The starting design was an 85-residue helical minibinder that lay with its first and third helices against the serine/threonine-protein kinase RsbW from Cellulomonadaceae. Every structure and binding outcome described here was computed, and none was measured.

Target sequence: MPADRPVETRVEHCVLPGCIERVHHALAALWEQAPDVPDLDRMMFETAVIEVTANVIEHAERGDDFDAHVVLRVEDGSLVGELTDTGAFVDVDLDVDLPEDDLATNGRGIPLARRAVHEISYRRGEGRNHWRLVRHWQG

Starting binder sequence: MTKREIERNYTKKVQKRARDIRSYAARADMDPDDAQEAIDNADELLAIASKLLNEDVPQKETERLLDRMVAITGEFFDILEKARQ

Predicted structure:
Amino acid sequence: MPADRPVETRVEHCVLPGCIERVHHALAALWEQAPDVPDLDRMMFETAVIEVTANVIEHAERGDDFDAHVVLRVEDGSLVGELTDTGAFVDVDLDVDLPEDDLATNGRGIPLARRAVHEISYRRGEGRNHWRLVRHWQG
Amino acid sequence: MTKREIERNYTKKVQKRARDIRSYAARADMDPDDAQEAIDNADELLAIASKLLNEDVPQKETERLLDRMVAITGEFFDILEKARQ
């Protein structure tokens, strides 16, 4: 059964420079291991992952202590992305637009990420931010 | 990373995405009018990205064009979701 073995790629220490390019490489590696995922679902999932990852990096352009970790999986007909970072707490409401006065950071692509996946969530715990993205490509 | 570097990297990501979209729409088994609309949206994204990458664009205009690219991408998602139904 092709669906009984989850496929996973990771980007550890996803920090500047090069984090976004490494995430693109991890996505490409994911697709090589999961060739049945349709191109449309790949494009939508990639959009969401990249937009959230870019947002995390922008919020975390703090000093030398910042770190981030990205896990990308294909399991049970779903695409799952999990992002964890050590940046500051983000007071985010995923159901409304971002405030206009955020001159240092601008979540310009978060609305696109919300449209590109079926589930998007954020939580803060143990001094870390946790992001989860889920797109269903098989029913 | 500076604001300008972030904006430039974002623009390159949109450029890559637009090329992938265009290639997909040209090959997809979908309504020809929807495929053409998706191609037109991808071409508009490419034109904006080229301007941002190759010209000295004032900051206010850069922000406006970045916002436009987000809007066009959203319109493209509408087209693809319709075509899948």
């Amino acid at each position: 059964m092709p669906a009984d073995r989850p496929v996973e790629t990771r980007v550890e220490h996803c920090v500047l420079p090069g984090c976004i390019e490494r995430v693109h490489h991890a996505l490409a590696a994911l697709w090589e291991q999961a060739p049945d995922v349709p191109d449309l679902d790949r494009m939508m999932f990639e959009t969401a992952v990249i937009e959230v990852t870019a947002n995390v990096i922008e919020h975390a352009e703090r000093g030398d202590d910042f770190d981030a970790h990205v896990v990308l999986r294909v399991e049970d007909g779903s695409l799952v992305g999990e992002l964890t970072d050590t940046g500051a707490f983000v007071d985010v409401d995923l159901d409304v637009d971002l405030p206009e006065d955020d001159l240092a950071t601008n979540g310009r692509g978060i609305p696109l990420a919300r449209r590109a996946v079926h589930e998007i969530s954020y939580r803060r715990g143990e001094g870390r931010n946790h992001w989860r993205l889920v797109r269903h490509w098989q029913g | 990373m500076t604001k300008r570097e972030i904006e430039r990297n974002y623009t390159k990501k949109v450029q890559k995405r637009a090329r992938d979209i265009r290639s997909y729409a040209a090959r997809a088994d979908m309504d020809p009018d929807d495929a053409q609309e998706a191609i037109d949206n991808a071409d508009e994204l490419l034109a904006i990205a080229s301007k941002l990458l190759n010209e000295d664009v004032p900051q206010k205009e850069t922000e406006r064009l970045l916002d436009r690219m987000v809007a066009i991408t959203g319109e493209f998602f509408d087209i693809l979701e319709k075509a899948r139904q």

Along binder helix 1, Ile6 rested on target Glu58, Lys13 on target Ile50, and Tyr24 on target Asp39, Leu40 and Met43, while Arg17 formed a salt bridge with target Glu51. On binder helix 3, Phe77 sat among target Met44, Thr47, Leu112, Arg115 and Ala116. Around it, binder Asp67, Asp78 and Arg84 paired with target Arg108, Arg115 and Asp41, respectively. Each variant was made from and compared with the baseline, meaning the best design up to that point.

The substitution D67Y, in helix 3, ranked far lower than the starting design. Binder Asp67 had formed a salt bridge with target Arg108, whereas the tyrosine lay against target Pro99 and Leu103. Binder Leu66 and Val70 also lost their packing against that arginine. The wider loosening around target Arg108 may have outweighed new contacts elsewhere, such as a salt bridge from binder Glu81 to target Arg135. Asp67 was kept.

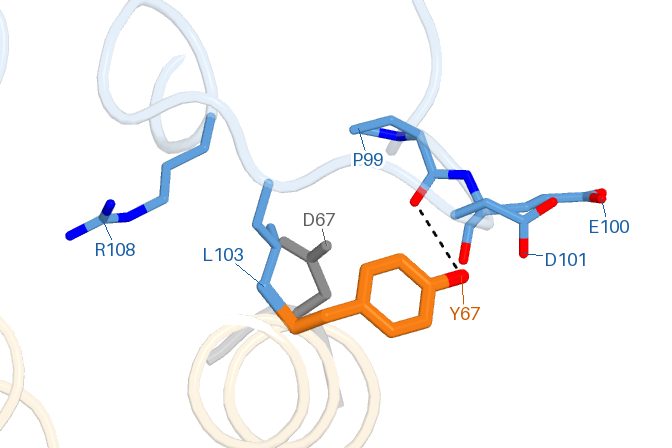
D67Y is shown with the old side chain in gray, the new one in orange, and target residues including Pro99, Leu103 and Arg108 in blue. The close-ups each come from a single predicted structure, whose polar contacts are dashed; the text counts only contacts that most of the models share.

Y10F, in helix 1, was predicted to bind far better. Binder Tyr10 had only grazed target Glu51 and Leu112, but the phenylalanine settled against target Arg108 and Leu112. Packing also appeared between binder Lys13 and target Glu51, binder Ile21 and target Met43, and binder Glu81 and target Met44. A hydroxyl is costly to bury without a partner, so removing it probably let the ring sit closer to the leucine and the arginine's hydrocarbon stem. This variant became the baseline.

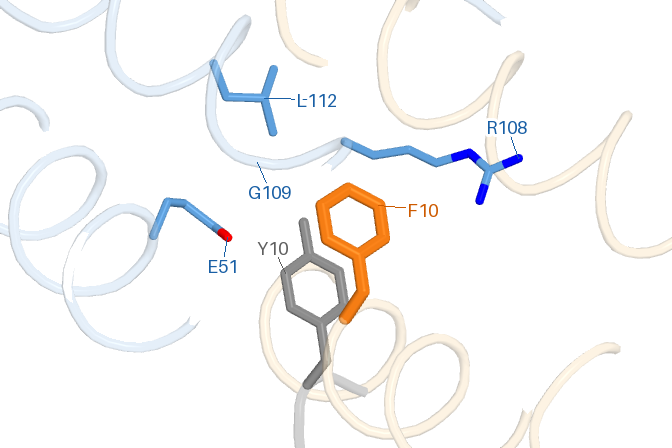
Y10F is shown with target Glu51, Arg108, Gly109 and Leu112.

With N9S, at the neighbouring position, the design ranked lower. Binder Asn9 had made only marginal contact with target Glu58, and the serine formed a hydrogen bond to it. The contacts did not explain the decline, since they appeared to improve. The baseline retained Asn9.

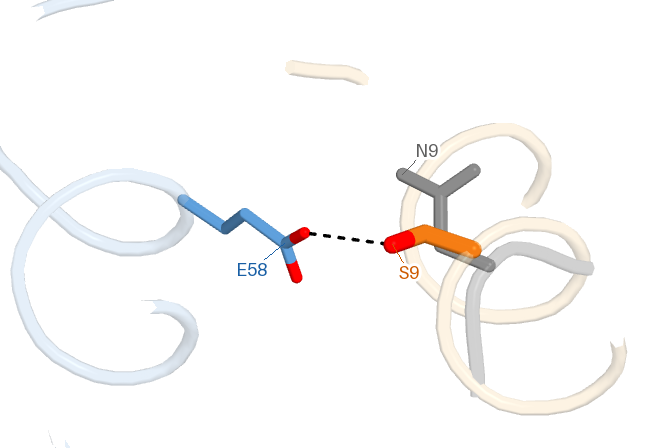
N9S is shown beside target Glu58.

A variant combining I6R in helix 1 with G74Q in helix 3 ranked about level with the baseline. Binder Arg6 kept the isoleucine's contact with target Glu58 and added packing and a hydrogen bond to target His59. Binder Gln74 lay against target Arg115, replacing the glycine's backbone hydrogen bond, while binder Val70 lost touch with target Leu112. These exchanges brought no net benefit, and neither substitution was kept.

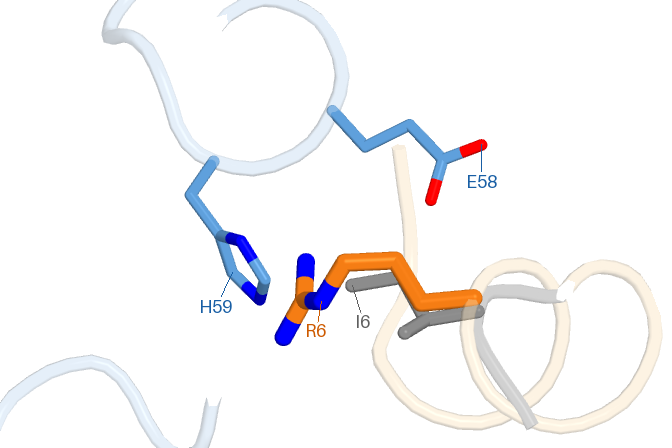
I6R is shown with target Glu58 and His59.

K13R and G74L together were predicted to bind better. Binder Lys13 had touched target Ile50 and Glu51, with a salt bridge to the latter. The arginine left Ile50 and bridged both target Glu51 and Glu58, an arrangement suited to its broad guanidinium group. Binder Leu74 traded the glycine's backbone hydrogen bond for packing against target Leu112 and Arg115, although contacts from binder Val70 to target Leu112 and from binder Phe77 to target Ala116 disappeared. The gain could have come from charge pairing, added nonpolar surface or both. The two substitutions entered the baseline together.

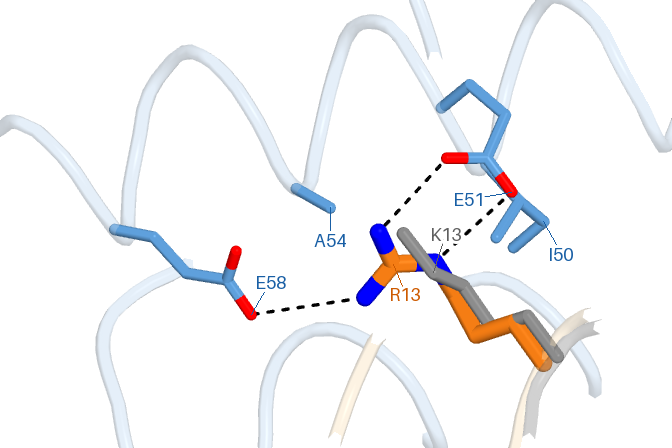
K13R is shown among target Ile50, Glu51, Ala54 and Glu58.

Pairing F77Y with L80V, both in helix 3, left the ranking essentially unchanged. Like the phenylalanine, binder Tyr77 contacted target Met44, Leu112 and Arg115, though it exchanged target Thr47 for Ala116. Binder Val80 still reached target Leu40, as the leucine had. The site apparently accepted substitutions that preserved an aromatic ring and a nonpolar neighbour. Neither was carried forward.

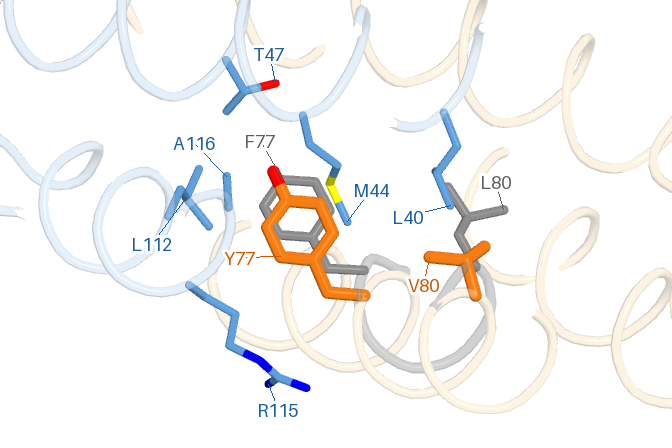
F77Y and L80V are shown with target Leu40, Met44, Thr47, Leu112, Arg115 and Ala116.

M1G at the N-terminus, with R17Q in helix 1, was predicted to bind about as well as the baseline. Binder Gly1 lost the methionine's contacts with target Leu16 and Glu58. Binder Gln17 preserved a hydrogen bond to target Thr47 but gave up the arginine's packing there and its salt bridge with target Glu51. A hydrogen bond that binder Asn9 made to target Glu58 in this baseline also vanished. These interactions seemed dispensable, perhaps because binder Arg13 still engaged both glutamates. The baseline stood.

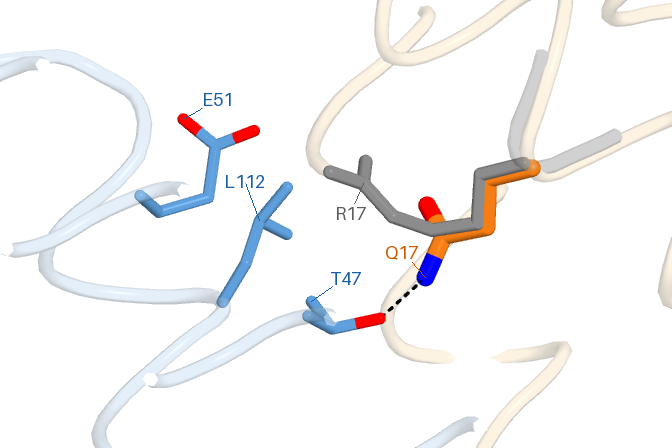
R17Q is shown with target Thr47, Glu51 and Leu112.

The variant carrying F77K and L80R ranked far lower. In the baseline, binder Phe77 had nestled among target Met44, Thr47, Leu112 and Arg115, and binder Leu80 had covered target Leu40. The variant could not be placed reliably on the target, so its contacts could not be read. Positive charges plausibly suited this largely nonpolar patch poorly, especially beside target Arg115, but the share of each substitution was unknown. Both were discarded.

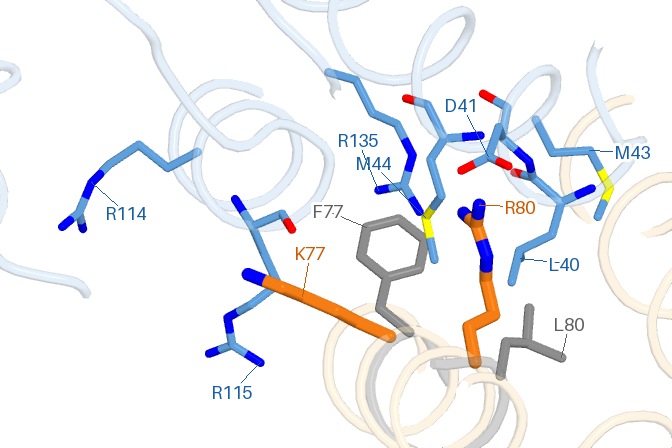
F77K and L80R are shown with the variant laid onto the earlier design's pose, near target residues including Leu40, Met44 and Arg115.

N9D with R27V, toward opposite ends of helix 1, made no appreciable difference to the ranking. Binder Asn9 had hydrogen-bonded to target Glu58, and binder Arg27 had formed a salt bridge with target Asp39. Neither replacement held a consistent contact with the target, which suggested that those polar interactions contributed little. The pair was not adopted.

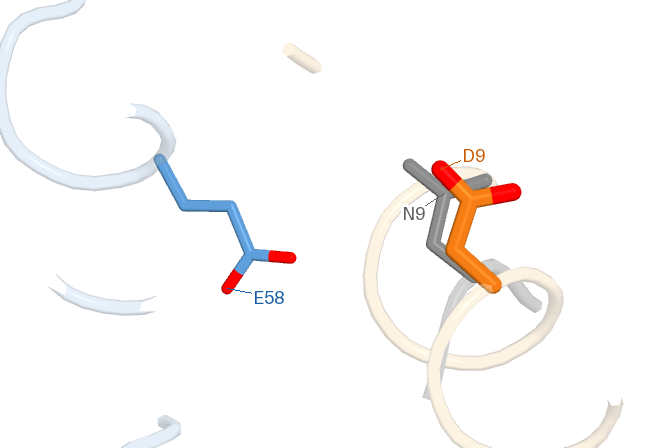
N9D is shown beside target Glu58.

On its own, R27N ranked about the same as the baseline. The salt bridge from binder Arg27 to target Asp39 was again lost, and the shorter asparagine found no lasting partner. Ion pairs within reach of water often yield little net energy, which could explain the tolerance of both valine and asparagine here. Arg27 remained in the binder.

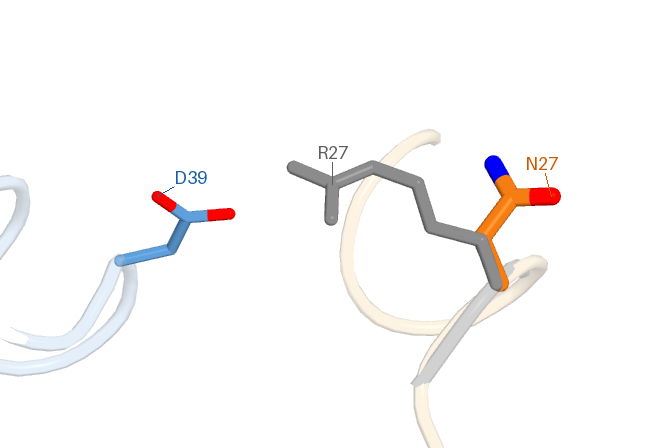
R27N is shown beside target Asp39.

Combining R13K in helix 1 with L66D in helix 3 gave a variant predicted to bind far worse. Binder Lys13 lost the arginine's salt bridges with target Glu51 and Glu58 and lay against target Ile20 and Ile50 instead. Binder Asp66 kept the leucine's contact with target Arg108 and added a salt bridge, but binder Phe10 came away from that arginine, and binder Met1 and Asn9 from target Glu58. Disengagement from the target glutamates may have mattered, as may aspartate's low helix propensity. The effects could not be separated, and neither substitution was retained.

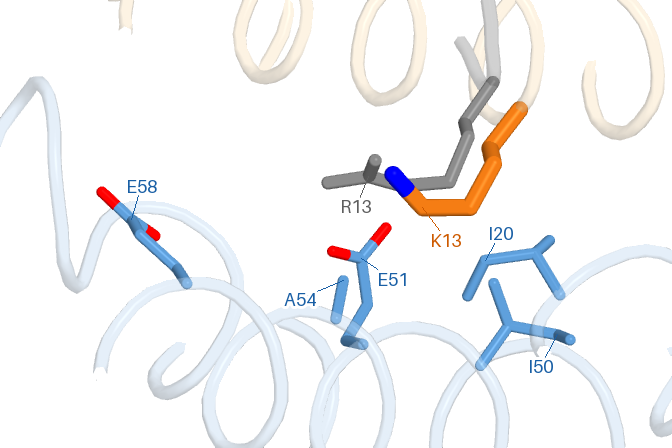
R13K is shown with target Ile20, Ile50, Glu51, Ala54 and Glu58.

V70D, in helix 3, ranked lower. Binder Val70 had rested against target Arg108, and the aspartate maintained that contact while adding a salt bridge, so the contacts alone did not account for the result. One possibility was that the ion pair failed to repay the cost of stripping water from a carboxylate at a previously nonpolar position. The valine stayed.

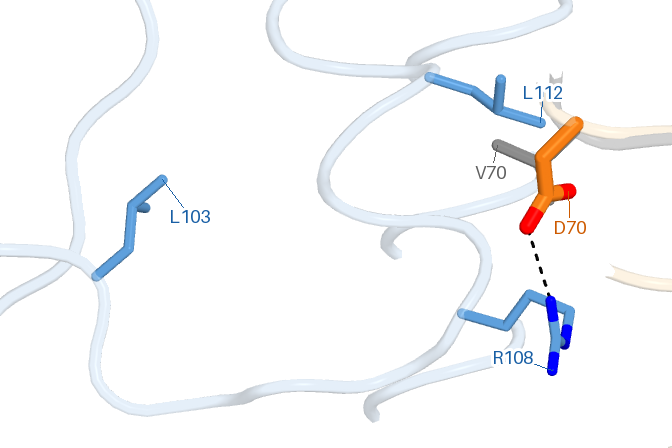
V70D is shown with target Leu103, Arg108 and Leu112.

Predicted binding held steady when R17H was combined with D67W. Binder His17 still touched target Thr47, though without the arginine's hydrogen bond, and met target Glu51 through a hydrogen bond in place of a salt bridge. Binder Trp67 lay against target Leu98 and Pro99, giving up the aspartate's contacts with target Leu103 and Arg108. Binder Val70 also left that arginine, but binder Glu7 gained a salt bridge to it. This compensation might explain the contrast with D67Y, although the baselines differed too. The variant was set aside.

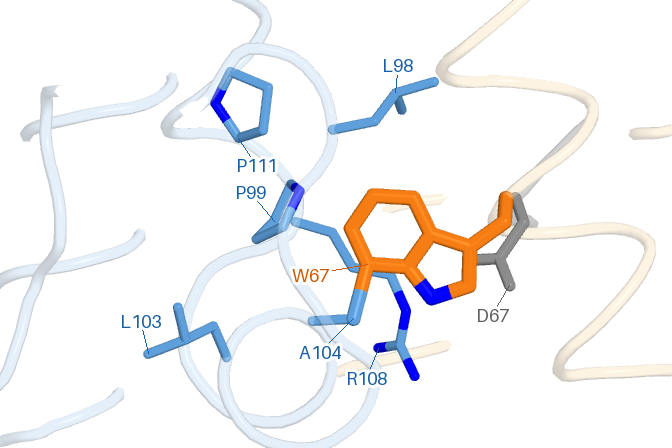
D67W is shown with target residues including Leu98, Pro99, Leu103 and Arg108.

L66E ranked on a par with the baseline. Binder Glu66 lay against target Arg108 as the leucine had, and also formed a salt bridge with it. A negative charge was therefore tolerable here, making charge alone an unlikely cause of the decline with R13K and L66D, though the shorter aspartate might behave differently. Leu66 was kept.

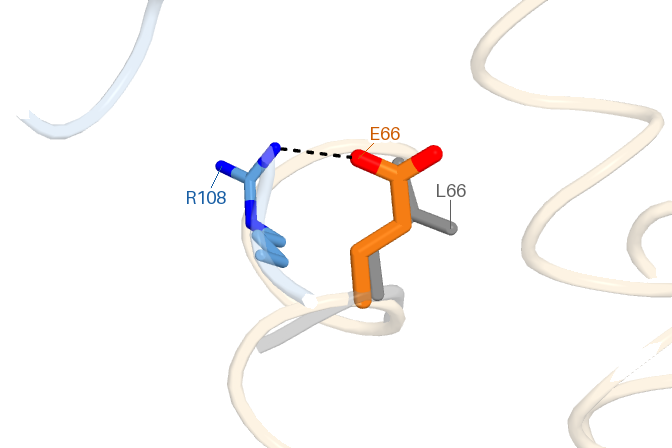
L66E is shown beside target Arg108.

The helix 1 substitution K16N was predicted to bind much like the baseline. Binder Lys16 only brushed target His24, and the asparagine made no persistent contact with the target. There was apparently little to lose at this position, and the lysine was left in place.

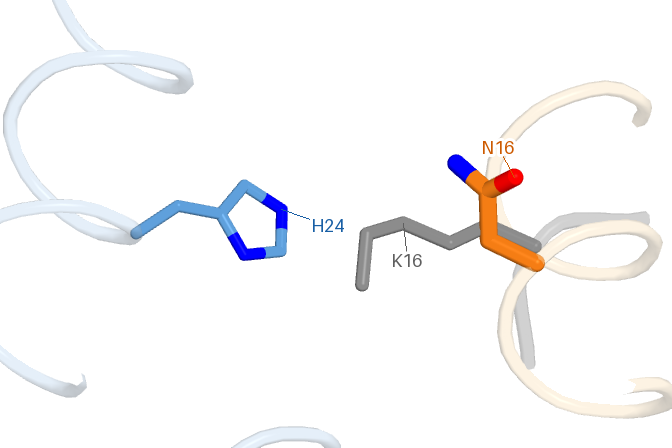
K16N is shown beside target His24.

E63Y and D78N, both in helix 3, together ranked neither clearly higher nor lower. Binder residue 63 remained at the fringe of target Arg108 with either side chain. Binder Asn78 replaced the aspartate's salt bridge to target Arg115 with a hydrogen bond, suggesting that a neutral polar partner could serve there. The baseline did not change.

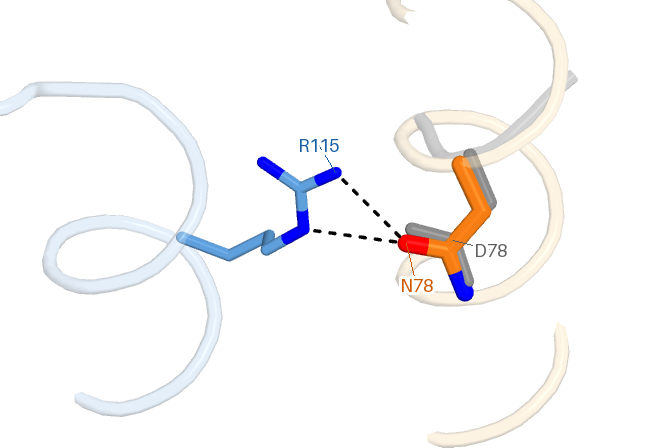
D78N is shown beside target Arg115.

With E63D, the ranking stayed about where it was. Binder Glu63 had scarcely reached target Arg108, whereas the aspartate formed a salt bridge with it, and binder Asp67 picked up contact with target Pro99. As at binder positions 66 and 70, an extra acidic partner for this arginine brought no predicted advantage. The substitution was not taken forward.

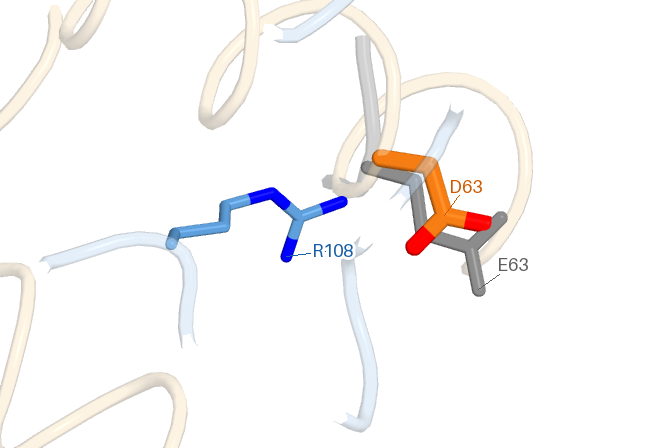
E63D is shown beside target Arg108.

I21T, in helix 1, ranked alongside the baseline. Both binder Ile21 and its replacement leaned on target Met43. Threonine is smaller and more polar, but its branched shape and methyl group probably preserved enough of that contact. The isoleucine was retained.

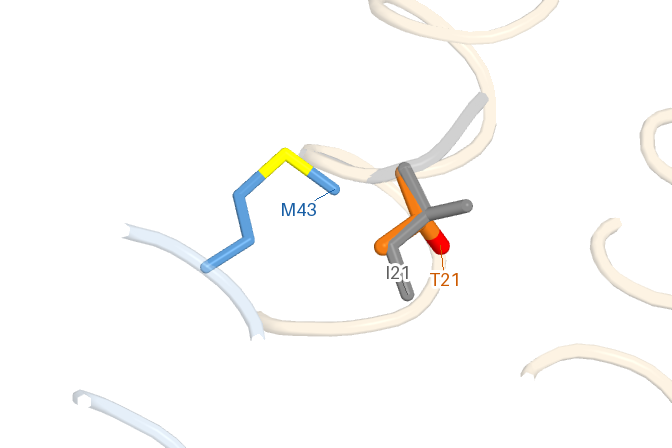
I21T is shown beside target Met43.

For L74M, in helix 3, predicted binding was about the same. Binder Met74 kept the leucine's contacts with target Leu112 and Arg115 and extended to target Pro111. Either nonpolar side chain seemed to cover this surface adequately, and the baseline kept Leu74.

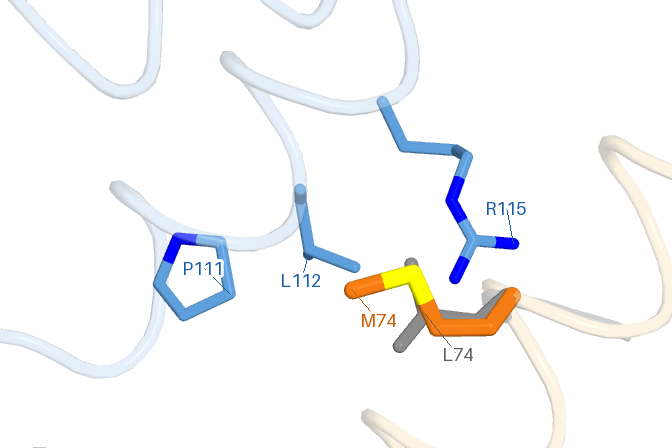
L74M is shown with target Pro111, Leu112 and Arg115.

The best design overall carried Y10F, K13R and G74L. It ranked far higher than the starting design, and its interface was predicted with confidence.

Final binder sequence: MTKREIERNFTKRVQKRARDIRSYAARADMDPDDAQEAIDNADELLAIASKLLNEDVPQKETERLLDRMVAITLEFFDILEKARQ

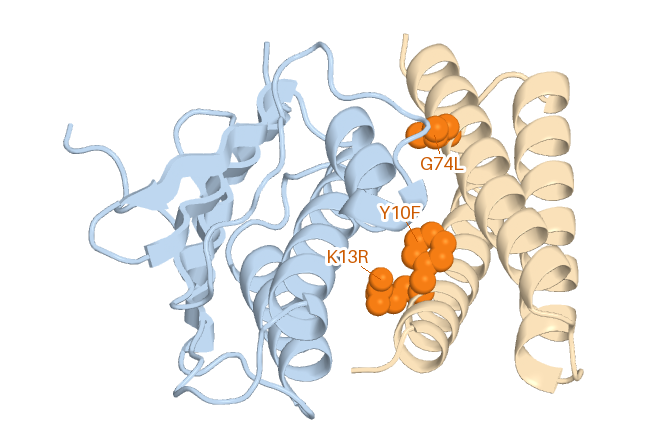
The whole final complex is shown with the target in pale blue, the binder in pale orange, and the side chains that differ from the start as orange spheres.

Taken together, the predictions favored a binder that covered the surface around target Leu112 with nonpolar side chains from both helices. The clearest preference was for phenylalanine over tyrosine at binder position 10. Binder Arg13, spanning target Glu51 and Glu58, was favored jointly with binder Leu74 against target Leu112 and Arg115, where methionine served equally well. Toward target Met44 and Leu40, the predictions supported an aromatic ring at binder position 77 and an aliphatic side chain at 80. Binder positions 1, 6, 16, 17, 21, 27, 63 and 78 accepted the substitutions tried, several only in pairs.

The predictions argued against placing positive charges at binder positions 77 and 80 together, against serine at 9 or aspartate at 70, and against combining Lys13 with Asp66. Tyrosine at binder position 67 was strongly disfavored in the starting design, although tryptophan was tolerated in a later paired variant. Extra salt bridges to target Arg108 never raised the ranking. What the predictions favored was close nonpolar packing from binder positions 10, 70, 74, 77 and 80, accompanied by an arginine at 13 facing the target's glutamates.